# Substitutions in a nanobody against a cyanobacterial thioesterase domain protein

The target was a putative thioesterase domain-containing protein from Cyanobacteriota, and the binder was a 124-residue nanobody.

Target sequence: MTSDCTAVEQYLHEHIPISAAMAVTVSAIHPQVILSVPLQPNINHRQTGFGGSISTLAILSAWTFVHIQLQPLPKPYRIVIQDNSVEYLQPVTSDFEARCASPSPETWQRFLKILQRKGKSRIQLAAEVYAVDQLVGTFTGNYVALDIQKA

Starting design: EVQLVESGGRLVRTGGSLRLSCAASGFTSSYYAIGWFRQAPGKEREVVAAITSGGGTTWHADFVKGRFTISRDNAKNTVYLQMNSLKPEDTAVYYCAASGFGKKVDYEEDYAYWGQGTQVTVSS

Predicted structure:
């Protein structure tokens, strides 16, 4: 039986091929979404973590959080990022992971209510990037979910 | 061993309320989508409501929207179906079931683990 982490990882690699090139693994989906990468395919010319990979991993962690919540629902939804901000706190010299902060229950229910009623809703999500136990980046992003049949 | 055990089904009058429980053991129910289904005599089993993994995202079939509410208590590893404004046509055996990632909450074939069912009877 394939674990839920393995199934999510396969989905990411199949539908977002850059995640395979980055060697993204899904380390957890409960209680928190955590996506991990090895350093080597994600290095810059100074052999530290490439900023593009750091931001992409953070983007994917929050995208994955929304995807996991919406995918089981009968209506098909499209999830896109509208904008984001990343702060790079220090050079990354080891494997790293993005940990998506779960929104408050109130914020999530408001997002869902609007999505189900209007066919479109927006939510701001945050993530932190760690190299081992050291915080190396912060992320916020604004995501939009769209009911494919209403969009 | 994965088990789901429904309870709370009984006879109630039209307009009444009832709360069904689905106790999970052998797994963490919040890591799965949990659905409530019902089957009336001579009819196919149909999905009533579901709660997704992790976040408590809920879905309700149109025929019960506004009357039934699914919820989850992670501390008790239990999923509930609060049934209000009951009608004779709600009479059925109610089942809970669990499904993993990559599956749709309204598609019965995607549910791998099923409870034994609990009878709800709504009299006029």
């Amino acid at each position: 039986m394939t674990s839920d982490c393995t199934a999510v990882e396969q989905y990411l690699h199949e539908h977002i091929p850059i995640s395979a090139a980055m060697a993204v693994t899904v380390s957890a989906i409960h209680p928190q979404v955590i996506l991990s990468v090895p350093l080597q395919p994600n290095i810059n010319h100074r052999q530290t973590g490439f900023g593009g990979s750091i931001s992409t991993l953070a983007i994917l962690s929050a995208w994955t959080f929304v995807h996991i919540q919406l995918q089981p629902l009968p209506k098909p939804y499209r999830i896109v990022i509208q904008d984001n901000s990343v702060e790079y706190l220090q050079p990354v010299t080891s494997d790293f992971e993005a940990r998506c902060a779960s929104p408050s229950p109130e914020t999530w229910q408001r997002f869902l209510k609007i999505l189900q009623r209007k066919g479109k809703s927006r939510i701001q999500l945050a993530a932190e990037v760690y190299a081992v136990d050291q915080l190396v980046g912060t992320f916020t992003g604004n995501y939009v979910a769209l009911d494919i049949q209403k969009a | 061993e994965v088990q789901l055990v429904e309870s709370g089904g009984r006879l109630v009058r039209t307009g009444g309320s009832l709360r069904l429980s689905c106790a999970a053991s052998g797994f963490t129910s919040s890591y799965y989508a949990i659905g409530w289904f019902r089957q009336a005599p001579g009819k196919e089993r149909e999905v009533v409501a579901a709660i997704t993994s992790g976040g408590g995202t809920t879905w309700h079939a149109d025929f019960v929207k506004g009357r039934f509410t699914i919820s989850r208590d992670n501390a008790k590893n239990t999923v509930y179906l609060q049934m209000n404004s009951l009608k004779p046509e709600d009479t059925a055996v109610y089942y809970c079931a669990a499904s993993g990632f990559g599956k749709k909450v309204d598609y019965e074939e995607d549910y791998a683990y099923w409870g034994q069912g609990t009878q709800v009877t709504v009299s006029s």

All structures and outcomes here were computed, and real binding may differ. Numbering is sequential along each chain rather than following an antibody scheme.

The starting design sat against target helices and the loop from Pro72 to Pro74, using all three binding loops (CDRs). In CDR1, Tyr31 rested on target His30. In CDR2, Thr52, Ser53 and Thr57 hydrogen-bonded to target Gln69, and Trp59 lay against target Pro74. In CDR3, Phe101 met a mostly hydrophobic helical patch, while Lys104, Val105 and Asp106 followed the target loop. Each step was compared with the parent, the best design up to that point.

## 1. Phe101 to His

With Phe101 to His, predicted binding went down. The phenyl ring had contacted target Asp4, Ala7, Val8 and Ile68, whereas the variant could not be placed reliably. A smaller, more polar ring probably suited this patch less well.

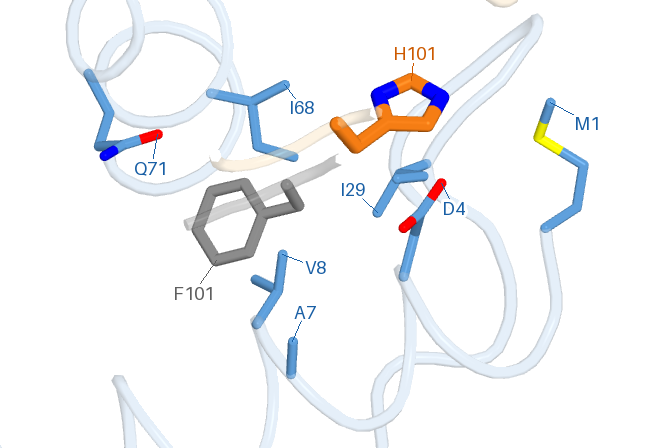
Phe101 to His near target Asp4, Val8 and Ile68, with the old side chain gray, the new one orange and target residues blue. Each close-up shows one of several predicted models, with close polar atoms joined by dashes; the description keeps to bonds found in a majority of the models.

## 2. Gly102 to Leu

Gly102 to Leu probably impaired binding, according to the prediction. Glycine had only grazed target Gln71, and the variant had no dependable pose. Lost contacts explained little, though leucine may have crowded the loop or restricted its backbone.

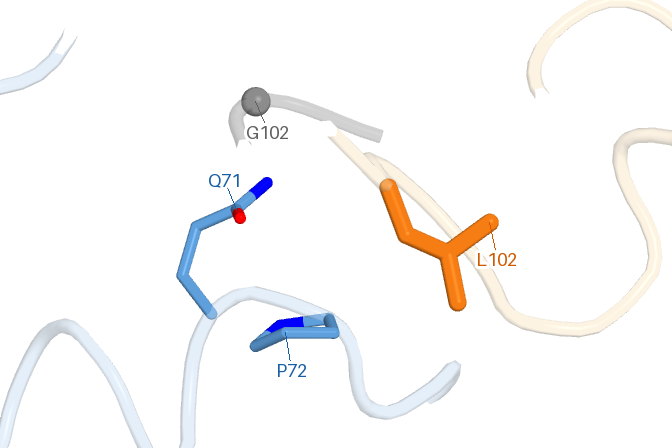
Gly102 to Leu, overlaid on the parent's pose, near target Gln71 and Pro72.

## 3. Thr57 to Phe

Thr57 to Phe was expected to weaken the complex. Threonine had hydrogen-bonded to target Gln69 and Trp108 while touching Leu73 and Leu112. Phenylalanine is bulkier and lacks the hydroxyl, which may explain why the variant's placement was uncertain.

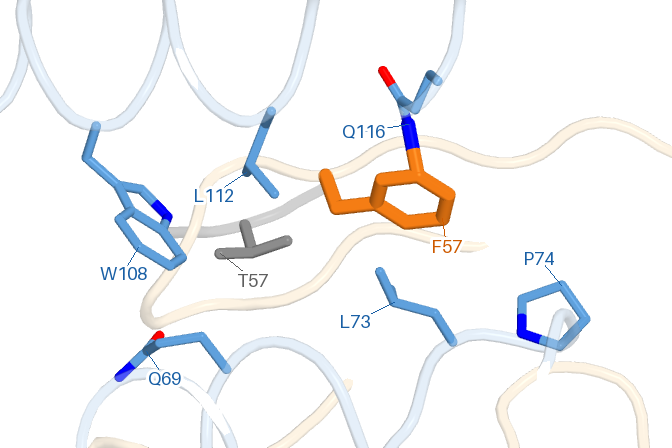
Thr57 to Phe among target Gln69, Leu73, Trp108 and Leu112.

## 4. Gly54 to Glu and Gly102 to Arg

When the binder carried Gly54 to Glu and Gly102 to Arg, its predicted affinity fell. Gly54 had skimmed target His30 and Gln69, and Gly102 had skimmed target Gln71. No convincing complex emerged with the large, charged replacements, and neither could be blamed alone. The starting design remained the parent.

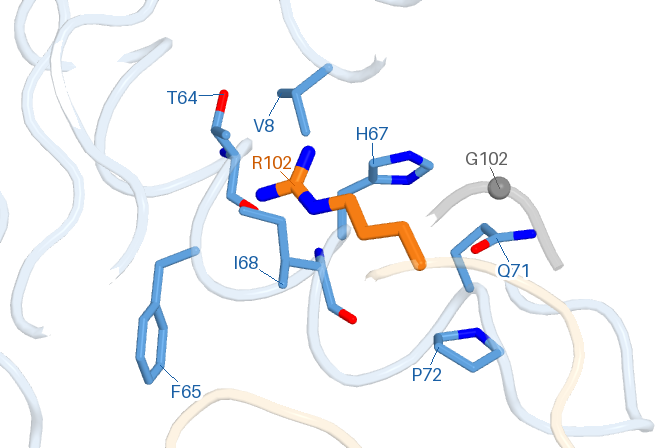
Gly102 to Arg, overlaid on the parent's pose, near target His67, Ile68 and Gln71.

## 5. Phe101 to Tyr

The Phe101 to Tyr variant showed a large gain in predicted affinity. The ring kept its contacts with target Asp4, Ala7 and Val8, and now leaned on His67 and Gln71 instead of Ile68. It added a hydrogen bond to target His67 and a backbone hydrogen bond to Asp4, while binder Lys103 gained a backbone bond to target Gln71.

Unlike histidine, tyrosine preserves the six-membered ring while adding a polar tip, which plausibly suited a hydrophobic patch with a polar rim. This variant became the parent.

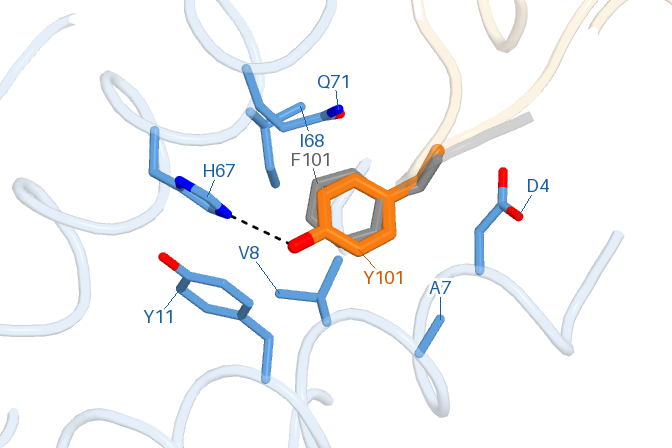
Phe101 to Tyr against target Asp4, Ala7, Val8, His67 and Gln71.

## 6. Lys104 to Leu

With Lys104 to Leu, modelled binding went down sharply. Lysine had hydrogen-bonded to the backbone of target Gln71 and Leu73 and lain across Pro72. Leucine's side chain cannot donate hydrogen bonds, a likely reason the variant found no clear placement.

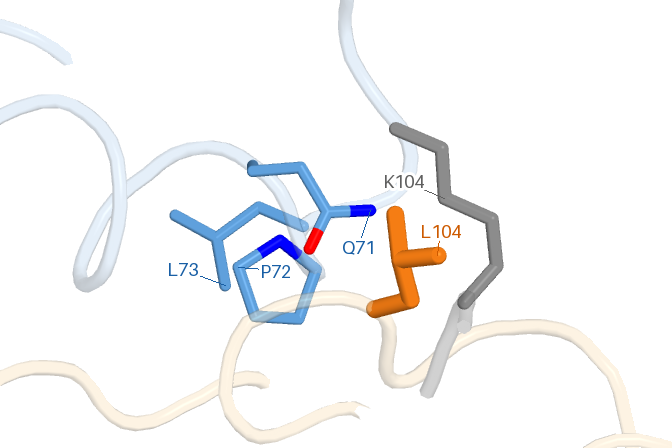
Lys104 to Leu, overlaid on the parent's pose, beside target Gln71, Pro72 and Leu73.

## 7. Gly102 to Leu and Lys103 to Leu

Gly102 to Leu with Lys103 to Leu was predicted to impair binding severely. In the parent, both positions made backbone hydrogen bonds to target Gln71, but the variant's pose was unreliable. Leu102 had already fared poorly alone, so the cost of Leu103 remained unknown.

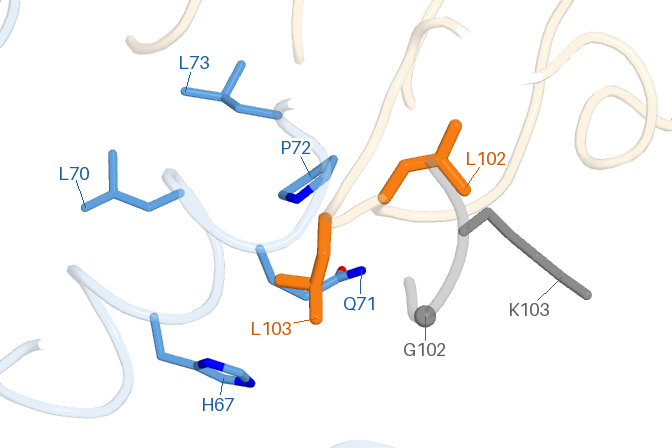
Gly102 to Leu and Lys103 to Leu, overlaid on the parent's pose, near target His67, Gln71 and Pro72.

## 8. Lys104 to Tyr

Lys104 to Tyr was expected to weaken the complex greatly. No trustworthy arrangement replaced lysine's hold on target Gln71, Pro72 and Leu73. Together with the leucine result, this suggested that the site favored a flexible chain presenting a charged amine to backbone carbonyls. Lys104 stayed.

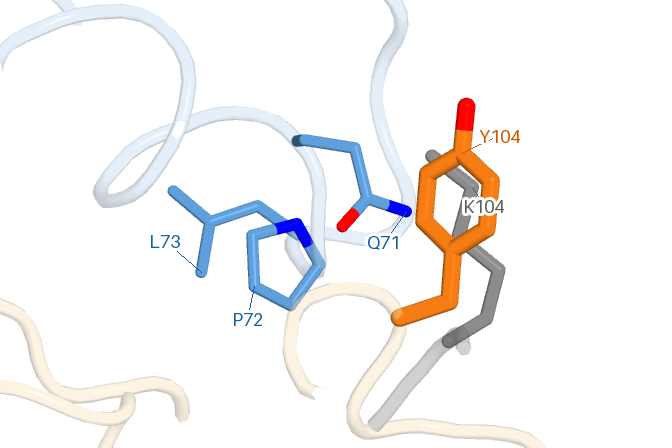
Lys104 to Tyr, overlaid on the parent's pose, beside target Gln71, Pro72 and Leu73.

## 9. Ser53 to Asn and Gly55 to Ala

When the binder carried Ser53 to Asn and Gly55 to Ala, its computed affinity rose. Asparagine kept serine's hydrogen bond to target His30 and backbone bond to Gln69, and also pressed against His30. Where glycine had made only glancing contact, alanine nestled against target Phe65, Gln69 and Trp108, its methyl group perhaps filling a small gap.

Binder Ser30 replaced Tyr31 against target His30, and binder Thr52 lost contact with target Pro72. Both substitutions were carried forward, although this step could not separate their effects.

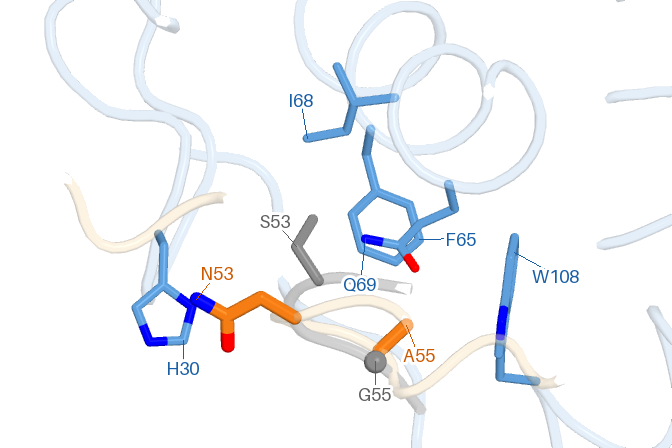
Ser53 to Asn and Gly55 to Ala near target His30, Phe65, Gln69 and Trp108.

## 10. Asn53 to Arg

The Asn53 to Arg variant showed a large loss in predicted affinity. Asparagine had engaged target His30 and Gln69, whereas the arginine variant had no well-defined pose. The long, charged side chain probably fitted poorly where serine and asparagine had been accommodated.

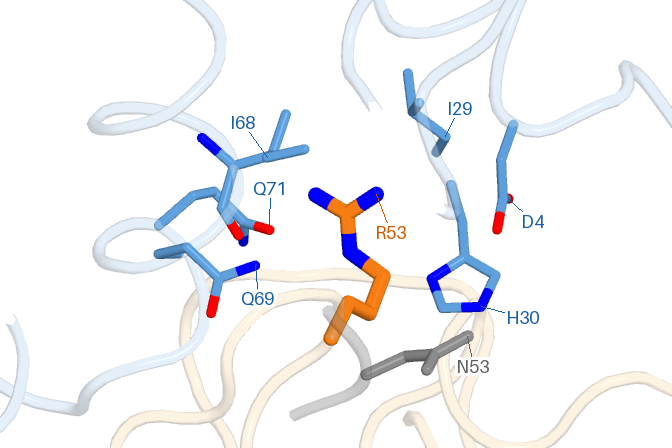
Asn53 to Arg, overlaid on the parent's pose, near target Ile29, His30 and Gln69.

## 11. Lys103 to Gly

With Lys103 to Gly, predicted binding went up. The backbone hydrogen bond to target Gln71 persisted, and binder Ser30 lost contact with target His30, so the contacts did not explain the gain. Glycine may have eased the turn in CDR3. This variant became the parent.

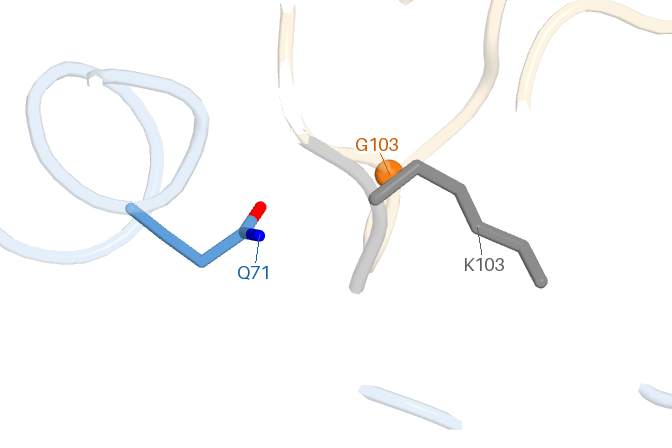
Lys103 to Gly beside target Gln71.

## 12. Asn53 to Ser and Tyr107 to Arg

Asn53 to Ser with Tyr107 to Arg made essentially no difference to predicted binding. In this parent, Asn53 simply rested on target His30; serine hydrogen-bonded to it and made a backbone bond to target Gln69. Binder Ser30 also returned to target His30. Neither residue at binder position 107 had a lasting target contact, and the parent was kept.

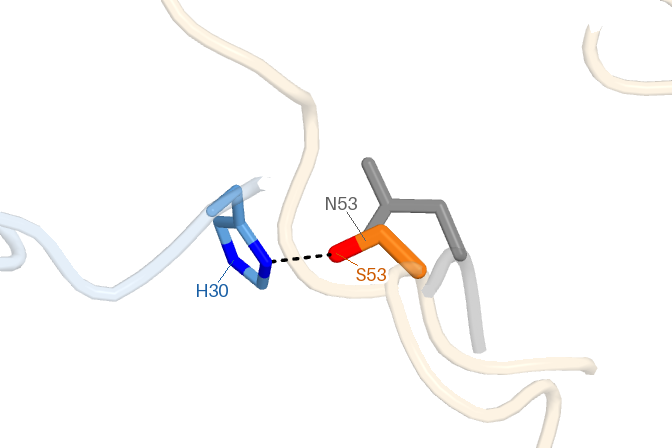
Asn53 to Ser, from the double substitution, beside target His30.

## 13. Asn53 to Ser

Asn53 to Ser alone was expected to leave the complex about as stable. Contact with target His30 gave way to a backbone hydrogen bond with target Gln69. Because serine and asparagine appeared interchangeable, Ala55 was the likelier source of the gain in step 9. The parent retained Asn53.

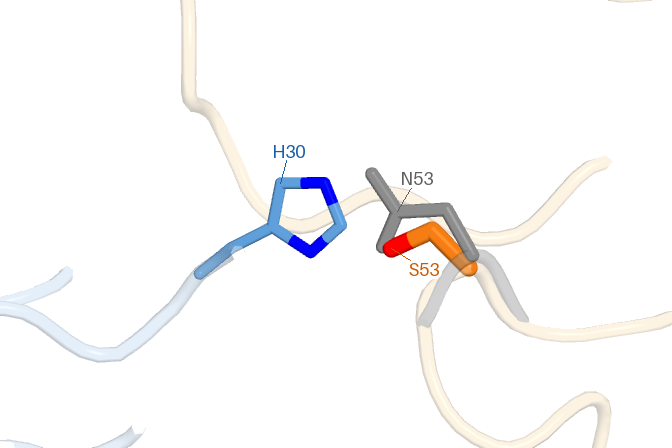
Asn53 to Ser alone, beside target His30.

## 14. Tyr31 to Val, Gly102 to Asn and Val105 to Phe

When the binder carried Tyr31 to Val, Gly102 to Asn and Val105 to Phe, its modelled affinity fell steeply. Val31 lost the contacts tyrosine had by then made with target Ile29 and Ile68. Phe105 kept the backbone pairing with target Pro72 but touched Leu73 instead of Pro74.

Binder positions 102 and 103 both lost their backbone bonds to target Gln71, although binder Tyr32 and Thr57 gained bonds to target Gln69. A disturbed CDR3 turn was a plausible cause, but no substitution was isolated.

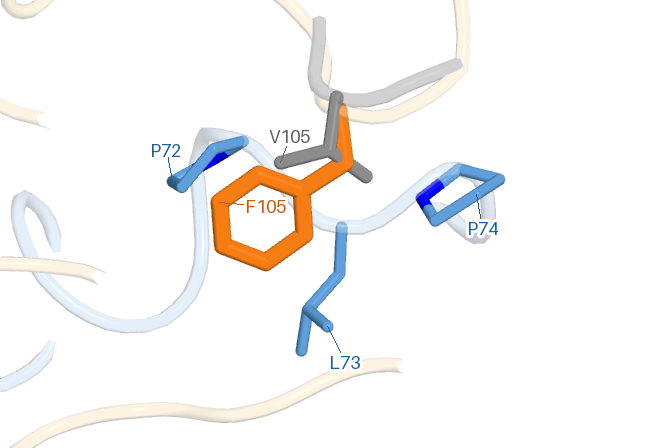
Val105 to Phe against target Pro72, Leu73 and Pro74.

## 15. Tyr31 to Pro, Ser99 to Met and Tyr107 to Arg

The variant combining Tyr31 to Pro, Ser99 to Met and Tyr107 to Arg showed a gain in predicted affinity. Proline gave up tyrosine's contacts with target Ile29 and Ile68. Methionine just brushed target Pro72, where serine had made no steady contact, and position 107 still did not engage the target. Binder Tyr101 now also reached target Tyr11.

These contacts offered little explanation, and the effect may have come through loop shape. All three substitutions entered the parent without individual credit.

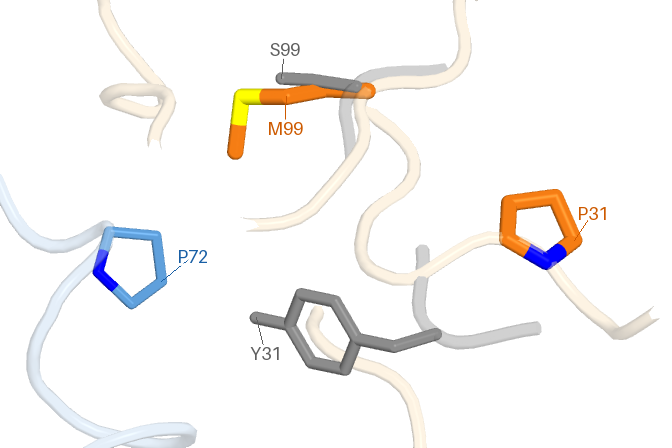
Tyr31 to Pro and Ser99 to Met with target Pro72, the old binder overlaid on the new pose.

## 16. Tyr32 to Trp, Thr57 to Gln and Trp59 to Asp

With Tyr32 to Trp, Thr57 to Gln and Trp59 to Asp, computed binding dropped markedly. Trp32 added contacts with target Asp4 and Ile29 but lost tyrosine's hydrogen bond to the Ile68 backbone. Gln57 exchanged threonine's bonds to target Gln69 and Trp108 for one to the Gln69 backbone, and both Gln57 and Asp59 lost contact with target Leu73.

Binder Thr52 and Asn53 also lost bonds to target Gln69, and Ala55 left target Phe65. CDR2 appeared to have loosened, though the responsible substitution was unclear.

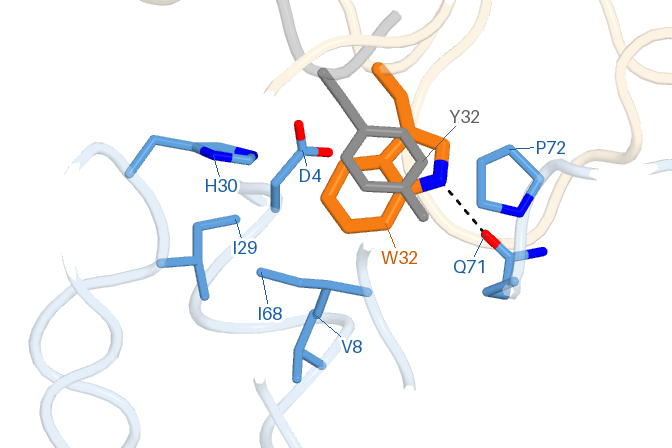
Tyr32 to Trp among target Asp4, Ile29, Ile68, Gln71 and Pro72.

## 17. Gly103 to Asn

Gly103 to Asn was predicted to impair binding greatly. Asparagine lost the backbone bond to target Gln71 and only grazed Pro72, while binder Tyr32 let go of target Ile68 and Gln71. New CDR2 contacts with target Gln69, Pro72 and Gln109 did not compensate. Since lysine had supported the backbone bond, asparagine's conformational preferences seemed a likelier cause than its size.

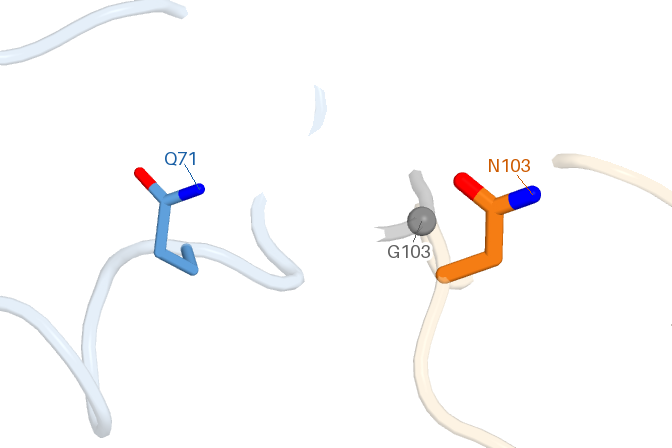
Gly103 to Asn beside target Gln71.

## 18. Gly54 to Lys

Gly54 to Lys was expected to weaken the complex substantially. Glycine had lightly touched target His30 and Gln69, and lysine merely skimmed target His30, Pro31 and Ser102. Binder Asn53 lost its backbone bond to target Gln69, and Tyr101 lost contact with target Tyr11. Adding a long side chain may have distorted the CDR2 turn, and the parent was kept.

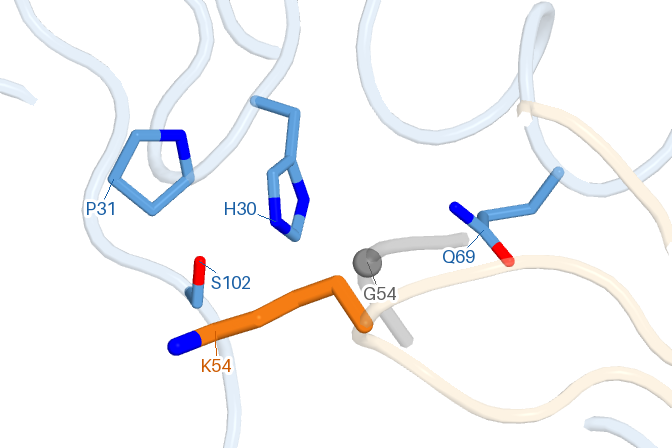
Gly54 to Lys near target His30, Pro31, Gln69 and Ser102.

## The final design and what the target favored

The best design came from step 15, and its predicted binding was far better than the start's, with a confidently modelled interface. It carried Tyr31 to Pro, Ser53 to Asn, Gly55 to Ala, Ser99 to Met, Phe101 to Tyr, Lys103 to Gly and Tyr107 to Arg.

Final design: EVQLVESGGRLVRTGGSLRLSCAASGFTSSPYAIGWFRQAPGKEREVVAAITNGAGTTWHADFVKGRFTISRDNAKNTVYLQMNSLKPEDTAVYYCAAMGYGGKVDREEDYAYWGQGTQVTVSS

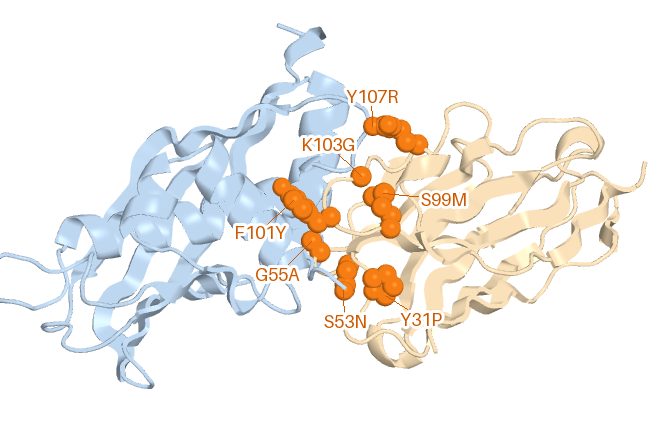
The final complex, with the target pale blue, the binder pale orange and side chains that differ from the start as orange spheres.

In CDR3, the predictions favored tyrosine at 101, covering the target patch around Ala7 and Val8 and bonding to His67. They favored glycines at 102 and 103 for backbone bonds to target Gln71, and lysine at 104 to engage the target backbone, with Val105 paired against target Pro72.

In CDR2, they favored compact residues around target Gln69: serine or asparagine at 53, glycine at 54, probably alanine at 55, and threonine at 57. Binder Tyr32 and Trp59 supplied aromatic contacts, though neither was varied alone. The predictions argued against histidine at 101, asparagine at 103, replacing lysine's amine at 104, and adding bulk at binder positions 53, 54, 57 or 102.